User: What surface of the target does this binder cover?

Expert: The target is a phage protein, and the site is a patch of short helical segments, loops and a bit of strand. The starting binder, a nanobody, has no reliable placement there yet. All structures and binding outcomes here are computed, not measured.

User: Here are the sequences, numbered sequentially rather than by an antibody scheme.

Target: MTAAVGFPDAEQVAENLLADLGYACKWLPDDLEANLPVLLVTRIGGTDDGVTDRAEVQVDVWHVDRPQAWALASKVRDRINVLASGGDVAGVWVDHARVLVAGQQIPTENPDDRRVVQTVRIDMRPPL

Starting binder: EVQLVESGGGLVQAGGSLRLSCVASGITISDAAMAWYRQPPGNERDWVATISKKRINYADSVKGRFTVSRDNAKNTLYLQMNSLEPEDTATYYCWDVKNKIWGQGTLVTVSS

Predicted starting complex, target first:
Amino acid sequence: MTAAVGFPDAEQVAENLLADLGYACKWLPDDLEANLPVLLVTRIGGTDDGVTDRAEVQVDVWHVDRPQAWALASKVRDRINVLASGGDVAGVWVDHARVLVAGQQIPTENPDDRRVVQTVRIDMRPPL
Amino acid sequence: EVQLVESGGGLVQAGGSLRLSCVASGITISDAAMAWYRQPPGNERDWVATISKKRINYADSVKGRFTVSRDNAKNTLYLQMNSLEPEDTATYYCWDVKNKIWGQGTLVTVSS
């Protein structure tokens, strides 16, 4: 589910929130290295109650090496925490945001130690 | 085969400026993600800056003082370092992010 009817697009809001930190996107570019640092936003869940959409968004970051990937993940966390008491993101009011799953590196068959993954929650209501 | 050769290091007084060069062969730098790192004496390599197709990013410690650029005709990456401080003393390396190739490094010493 990308967005509930009448609610702002959570992926677009996340992309706008993070756009100054790197190449924020909803799908990976063909040439990852040419676009580093990259921030991929993907809505992976969440529910709405008809009043507030409580979107769960995965944020994947890639940077030039492991320490810089973790530093970028920390900047994402700080940015999300600014919205804990609400705030405007490119004309969309976010009621609350917080980190659900702190940064982690996911083991795979071909792991990329330049990648850190977080899950965040972004609460939004329909525009007035 | 990709090779990166840094030059331009030397001794400079605090407040001074230097421009480092990294000449690349075996790749076309206009399409590549390249980075500058530095290794202070007795310490690990620290990231300084990245230039990619769409973005240039700097470490907070050098932001506003250092500028990355490239000359595509010469296949050369530059690091312009202004307002140098003794803490900037290090061996500076260029790095090809995709191919994971280091240059040999060029030493910068900033005296007080």

Each step mutates the best binder so far, the parent. Which way does predicted binding move with Asp31→Asn + Ser52→His?

Expert: Downward. These mutations remove a charge from CDR1 and add a ring to CDR2, but neither parent nor variant docks convincingly, so contacts cannot explain the drop.

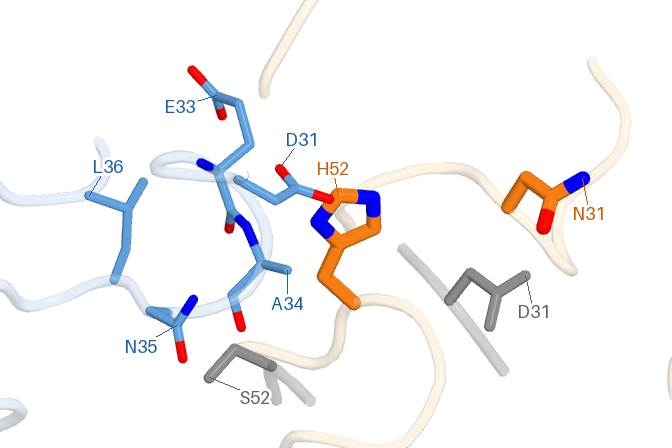
Asp31→Asn + Ser52→His near target Asp31 and Glu33 to Leu36, with old side chains gray, new ones orange and target residues blue. Here and below, any dashes link polar atoms that lie close in one sampled model; the text counts only contacts that most of the models share.

User: Is Thr50→His + Val97→Tyr predicted to bind more poorly than the parent?

Expert: No, about equally. Aromatic rings in CDR2 and CDR3 leave the placement uncertain, which says little about either position.

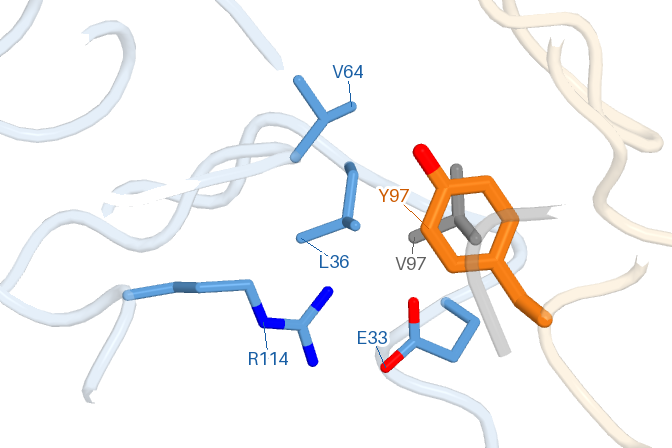
Val97→Tyr near target Glu33, Leu36, Val64 and Arg114.

User: Is predicted binding gained or reduced with Ser52→Thr + Lys54→Asn?

Expert: Gained, and this becomes the parent. CDR2 now settles into a definite position. Thr52 rests against target Ala34 and hydrogen-bonds to its backbone, while Asn54 bonds to that backbone and to target Asn35. Short polar side chains seem suited to this exposed backbone, though the mutations share the credit.

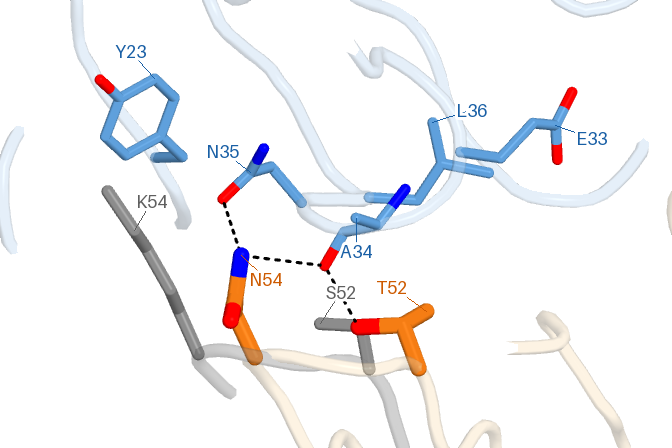
Ser52→Thr + Lys54→Asn near target Tyr23 and Glu33 to Leu36.

User: Does Arg55→Lys + Asn57→Lys favor binding or disfavor it?

Expert: The prediction strongly disfavors it. In the parent's CDR2, Arg55 lies against target Gly22, Tyr23 and Asn35, and Asn57 against Pro37. With both lysines, the model can no longer place the binder reliably.

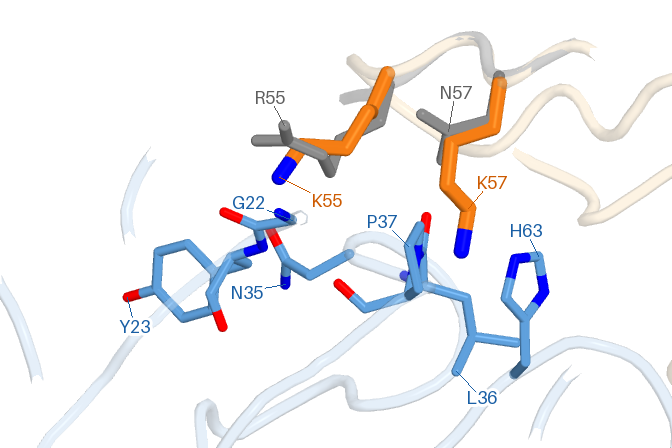
Arg55→Lys + Asn57→Lys laid onto the parent's pose, near target Gly22, Tyr23, Asn35 and Pro37.

User: Arg55→Ile: keep or toss?

Expert: Toss; predicted binding worsens sharply. This mutation alone unsettles the docking. A short, branched side chain probably cannot replace arginine's long reach and flat, polar tip beside target Tyr23.

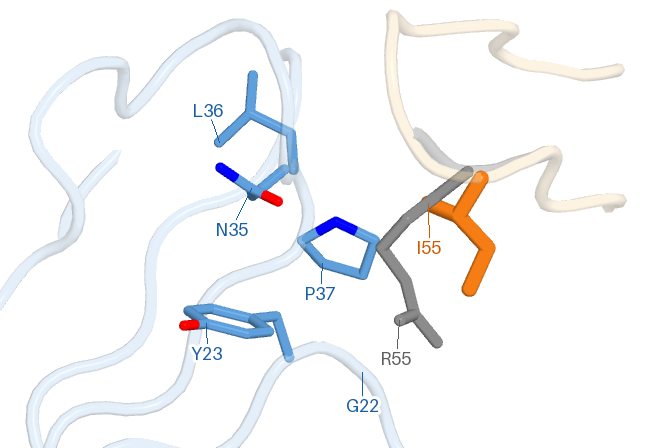
Arg55→Ile laid onto the parent's pose, near target Gly22, Tyr23 and Asn35.

User: Is Thr52→Gly a help, a hindrance or neither?

Expert: A large hindrance to predicted binding. Glycine removes the side chain that meets target Ala34, and the placement becomes uncertain. Extra flexibility in CDR2 may also contribute.

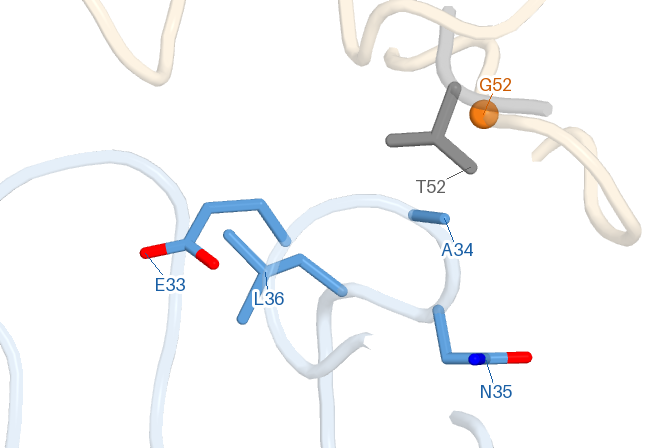
Thr52→Gly near target Glu33 to Leu36.

User: Which direction does Thr50→Leu take predicted binding?

Expert: Upward, making it the new parent. Thr50 in CDR2 reaches only target Val64, whereas leucine spans Leu36 and Val64, plausibly a better match for that hydrophobic pair. Binder Arg55 also gains a hydrogen bond to the backbone of target Gly22.

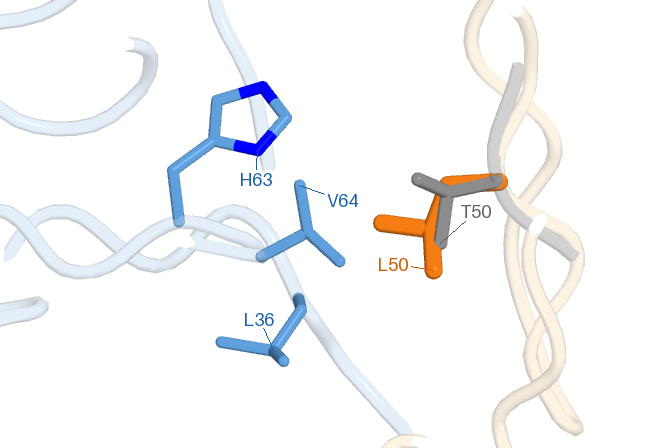
Thr50→Leu near target Leu36, His63 and Val64.

User: Is Ala32→Ser + Arg55→Lys a poorer binder?

Expert: Yes, it is predicted to be. CDR1 position 32 makes no consistent target contact either way. Lys55 keeps target Tyr23 but loses Gly22, including the hydrogen bond, and Asn35. Lysine preserves the charge, so arginine's shape and bonding probably matter.

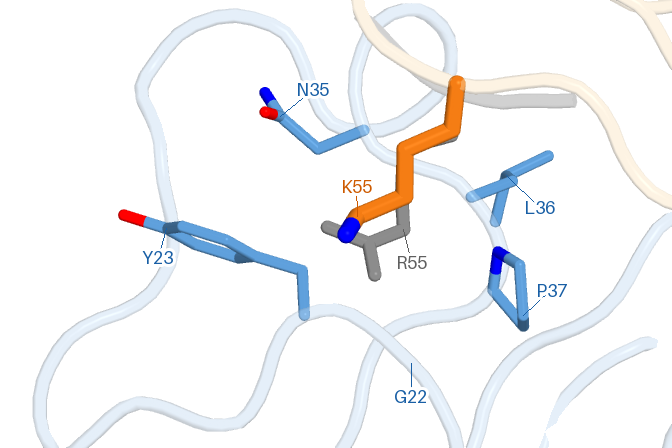
Arg55→Lys near target Gly22, Tyr23 and Asn35.

User: Is binding gained or reduced with Ala33→Gln + Leu50→His?

Expert: Greatly reduced in the prediction, with no dependable docking. The parent's Ala33, in CDR1, touches target Glu33, and its Leu50 covers Leu36 and Val64. Glutamine may crowd the first spot, or polar histidine may suit the second poorly.

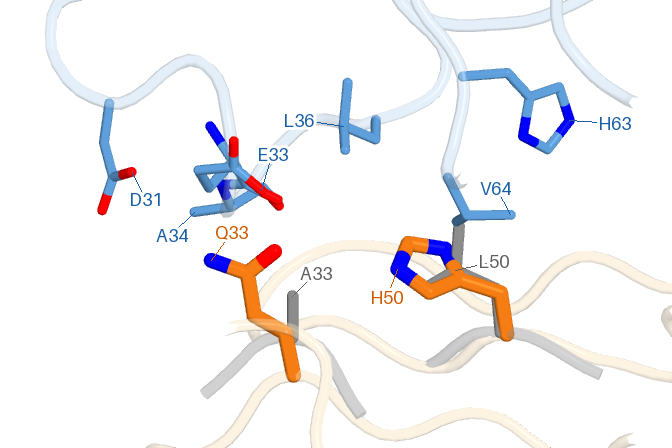
Ala33→Gln + Leu50→His near target Glu33, Leu36 and Val64.

User: Does Leu50→Trp favor binding?

Expert: The prediction disfavors it. Tryptophan keeps target Val64, reaches Pro37 and His63 and hydrogen-bonds to Gln68, but leaves Leu36. Meanwhile the binder's framework Trp47 loses target His63 and Val64, and Thr52 loses its bond to Ala34. The bulky ring seems to gain contacts at its neighbors' expense.

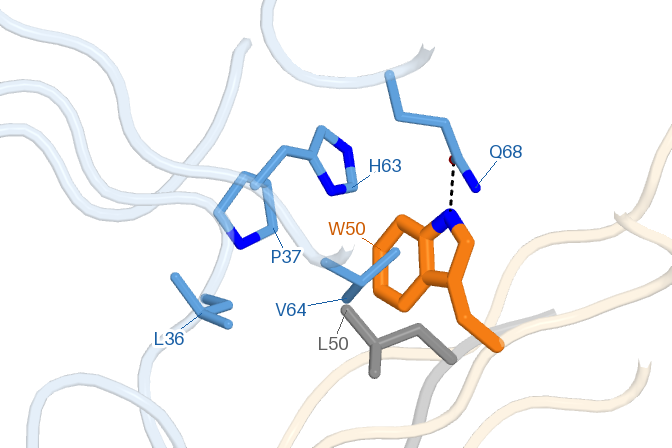
Leu50→Trp near target Leu36, Pro37, His63, Val64 and Gln68.

User: Keep or toss Ala35→Val + Asn57→Asp?

Expert: Toss; modelled binding is much worse. Val35 in CDR1 meets target Val64 more fully than alanine does, but Asp57 only grazes Pro37. Binder Trp47 loses target Val64, and Asn54 loses its backbone bond to Ala34. Either crowding or the new charge could be responsible.

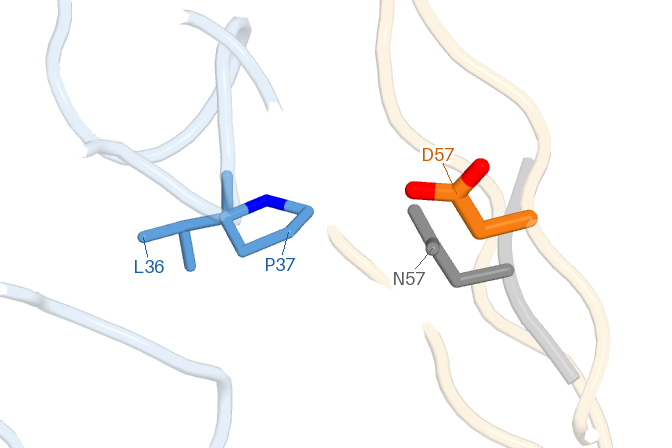
Asn57→Asp near target Leu36 and Pro37.

User: What is your verdict on Asn57→Ser + Val97→Leu?

Expert: A predicted help, and both carry forward. Ser57 only brushes target Leu36 and Pro37, whereas asparagine rests on Pro37. In CDR3, Val97's glancing contacts give way to leucine sitting against target Val64. That hydrophobic contact could explain the gain, but neither mutation is tested alone.

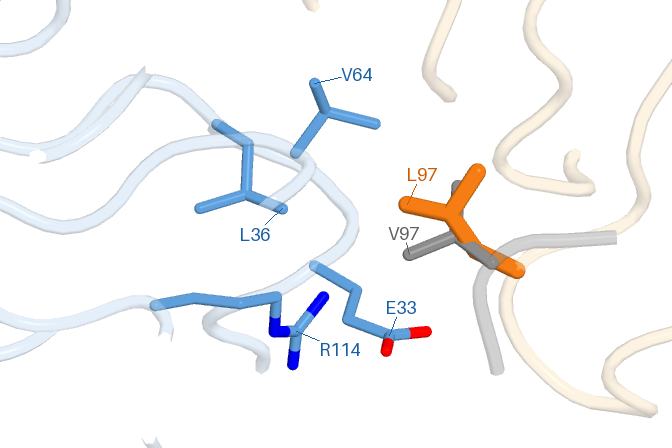
Val97→Leu near target Glu33, Leu36, Val64 and Arg114.

User: Which way does binding go with Thr52→Asn?

Expert: Downward, by prediction. Asparagine trades threonine's hydrogen bond to the backbone of target Ala34 for backbone bonds to Glu33 and Leu36. Binder Lys53 loses target Ala34, and Arg55 shifts from Tyr23 and Asn35 to Pro37. The new bonds apparently come with a less favorable loop position.

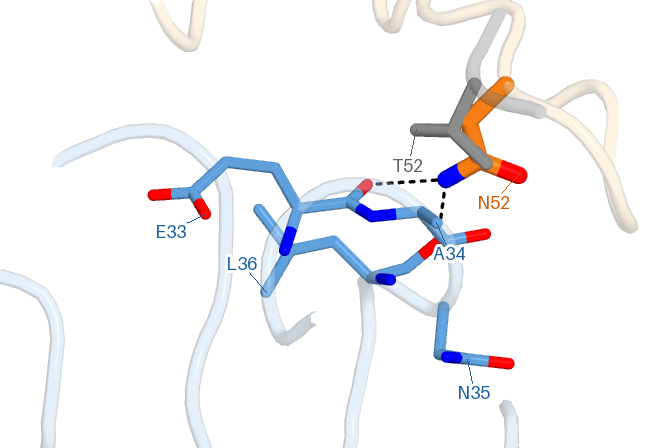
Thr52→Asn near target Glu33 to Leu36.

User: Is Leu97→Met a poorer binder than the parent?

Expert: No, predicted binding is about equal, so leucine stays. Methionine keeps target Val64 and adds Glu33 and Leu36. Either hydrophobic chain seems adequate, with no evident benefit from the wider reach.

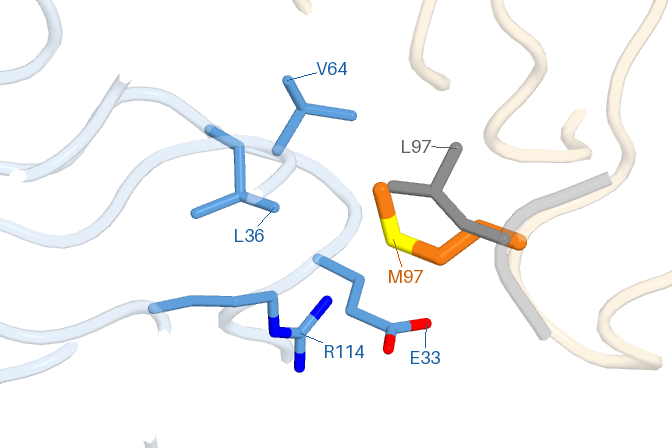
Leu97→Met near target Glu33, Leu36, Val64 and Arg114.

User: Gained or reduced with Thr52→Asn + Leu97→Ile?

Expert: Predicted binding is reduced. Asn52 again switches backbone partners, and binder Arg55 again leaves target Tyr23 and Asn35. Ile97 meets target Glu33 instead of Val64, while binder Lys98 gains a salt bridge to target Asp31. Since Asn52 is unfavorable alone, isoleucine's effect is unclear.

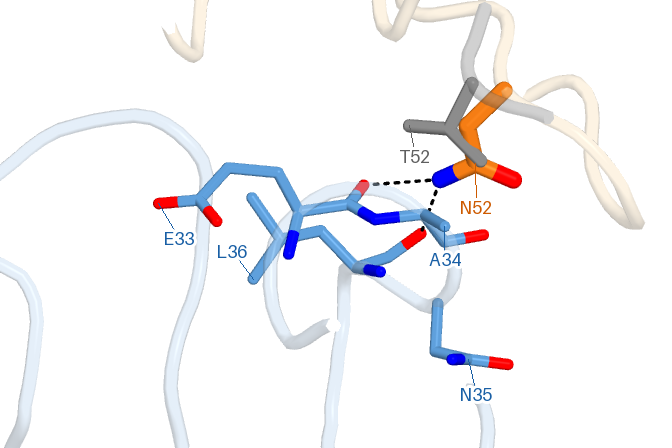
Thr52→Asn near target Glu33 to Leu36.

User: Does Asn54→Lys + Lys98→Gln favor binding or disfavor it?

Expert: It heavily disfavors predicted binding. Lys54 merely skims target Ala34 and Asn35, giving up asparagine's hydrogen bonds, and binder Leu97 loses target Val64. CDR3 position 98 hardly reaches target Glu33 either way, so position 54 is the likelier cause.

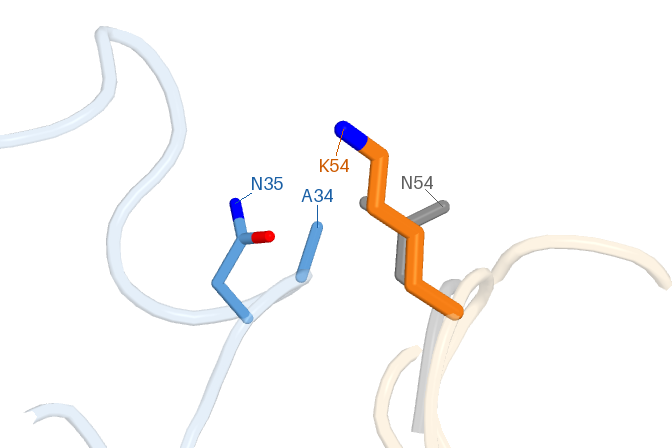
Asn54→Lys near target Ala34 and Asn35.

User: Leu50→Thr + Thr52→Ser: keep or toss?

Expert: Toss; expected binding falls with these starting residues restored. Ser52 still bonds to target Ala34, but Thr50 loses Leu36 and scarcely reaches Val64, which binder Leu97 also leaves. Thinner hydrophobic cover probably contributes, consistent with leucine's earlier gain.

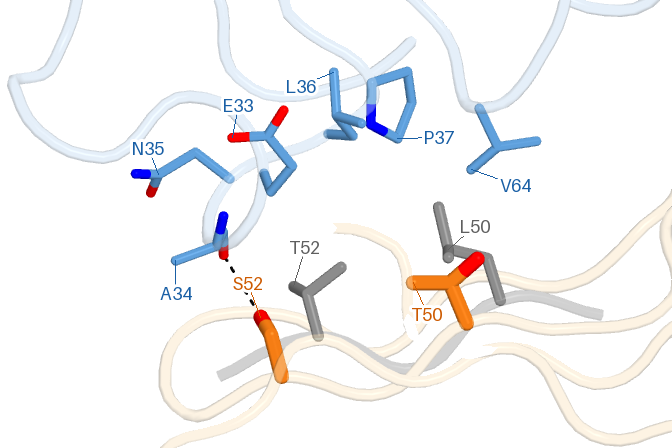
Leu50→Thr + Thr52→Ser near target Ala34, Leu36 and Val64.

User: Help, hindrance or neither for Ala33→Gly + Lys53→Leu?

Expert: A predicted hindrance. Gly33, like alanine, only brushes the target. Leu53 in CDR2 keeps lysine's contact with target Ala34 and adds a backbone hydrogen bond there. However, binder Thr52 and Asn54 lose their bonds to Ala34, and Arg55 loses Tyr23, suggesting that the loop shifts.

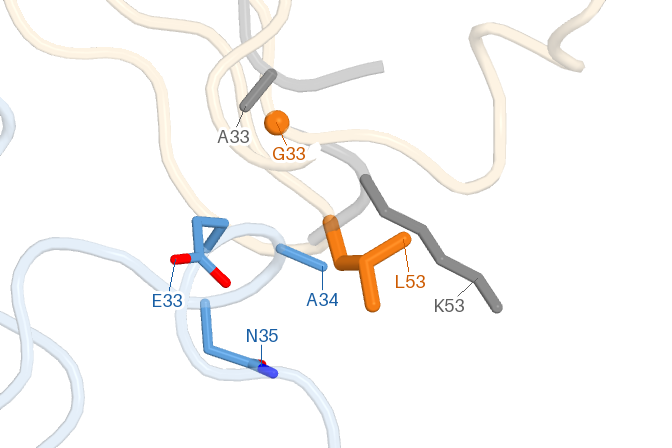
Ala33→Gly + Lys53→Leu near target Glu33, Ala34 and Asn35.

User: Which design comes out best overall?

Expert: The one carrying Thr50→Leu + Ser52→Thr + Lys54→Asn + Asn57→Ser + Val97→Leu. It is predicted to bind far better than the start, with a confidently modelled interface.

Final binder: EVQLVESGGGLVQAGGSLRLSCVASGITISDAAMAWYRQPPGNERDWVALITKNRISYADSVKGRFTVSRDNAKNTLYLQMNSLEPEDTATYYCWDLKNKIWGQGTLVTVSS

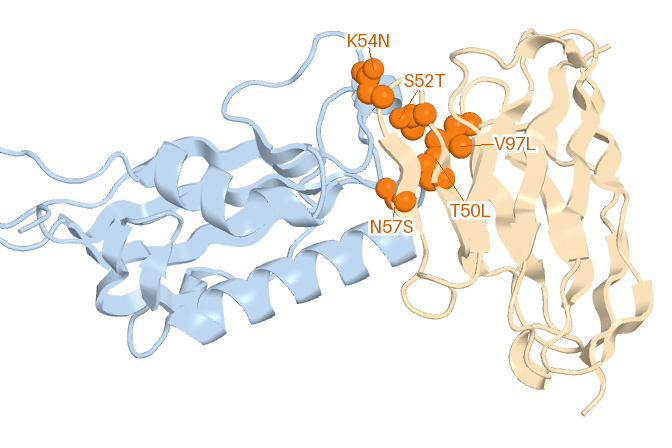
The final complex, target pale blue and binder pale orange, with side chains that differ from the start as orange spheres.

User: So what does this target want from a binder?

Expert: The predictions favor short polar residues along target Ala34 and Asn35, with Thr52 and Asn54 supplying hydrogen bonds and Lys53 alongside. They favor arginine at binder position 55, against target Gly22, Tyr23 and Asn35. They also favor medium-sized hydrophobic residues over target Leu36 and Val64: leucine at 50, and leucine or methionine at 97. Small, neutral serine is accommodated at 57.

The framework contributes too, though it goes unmutated. Binder Tyr37 meets target Val64 and hydrogen-bonds to Asp65, Trp47 lies against His63, Val64 and Gln68, and Asp60 forms a salt bridge with Lys75.

The predictions disfavor tryptophan or threonine at 50, glycine or asparagine at 52, and isoleucine at 55. Lysine at 54 or 55 and charge at 57 also look unfavorable, though only paired mutations test them. Above all, avoid adding contacts at the cost of the CDR2 hydrogen bonds to target Ala34 or the hydrophobic cover on Val64.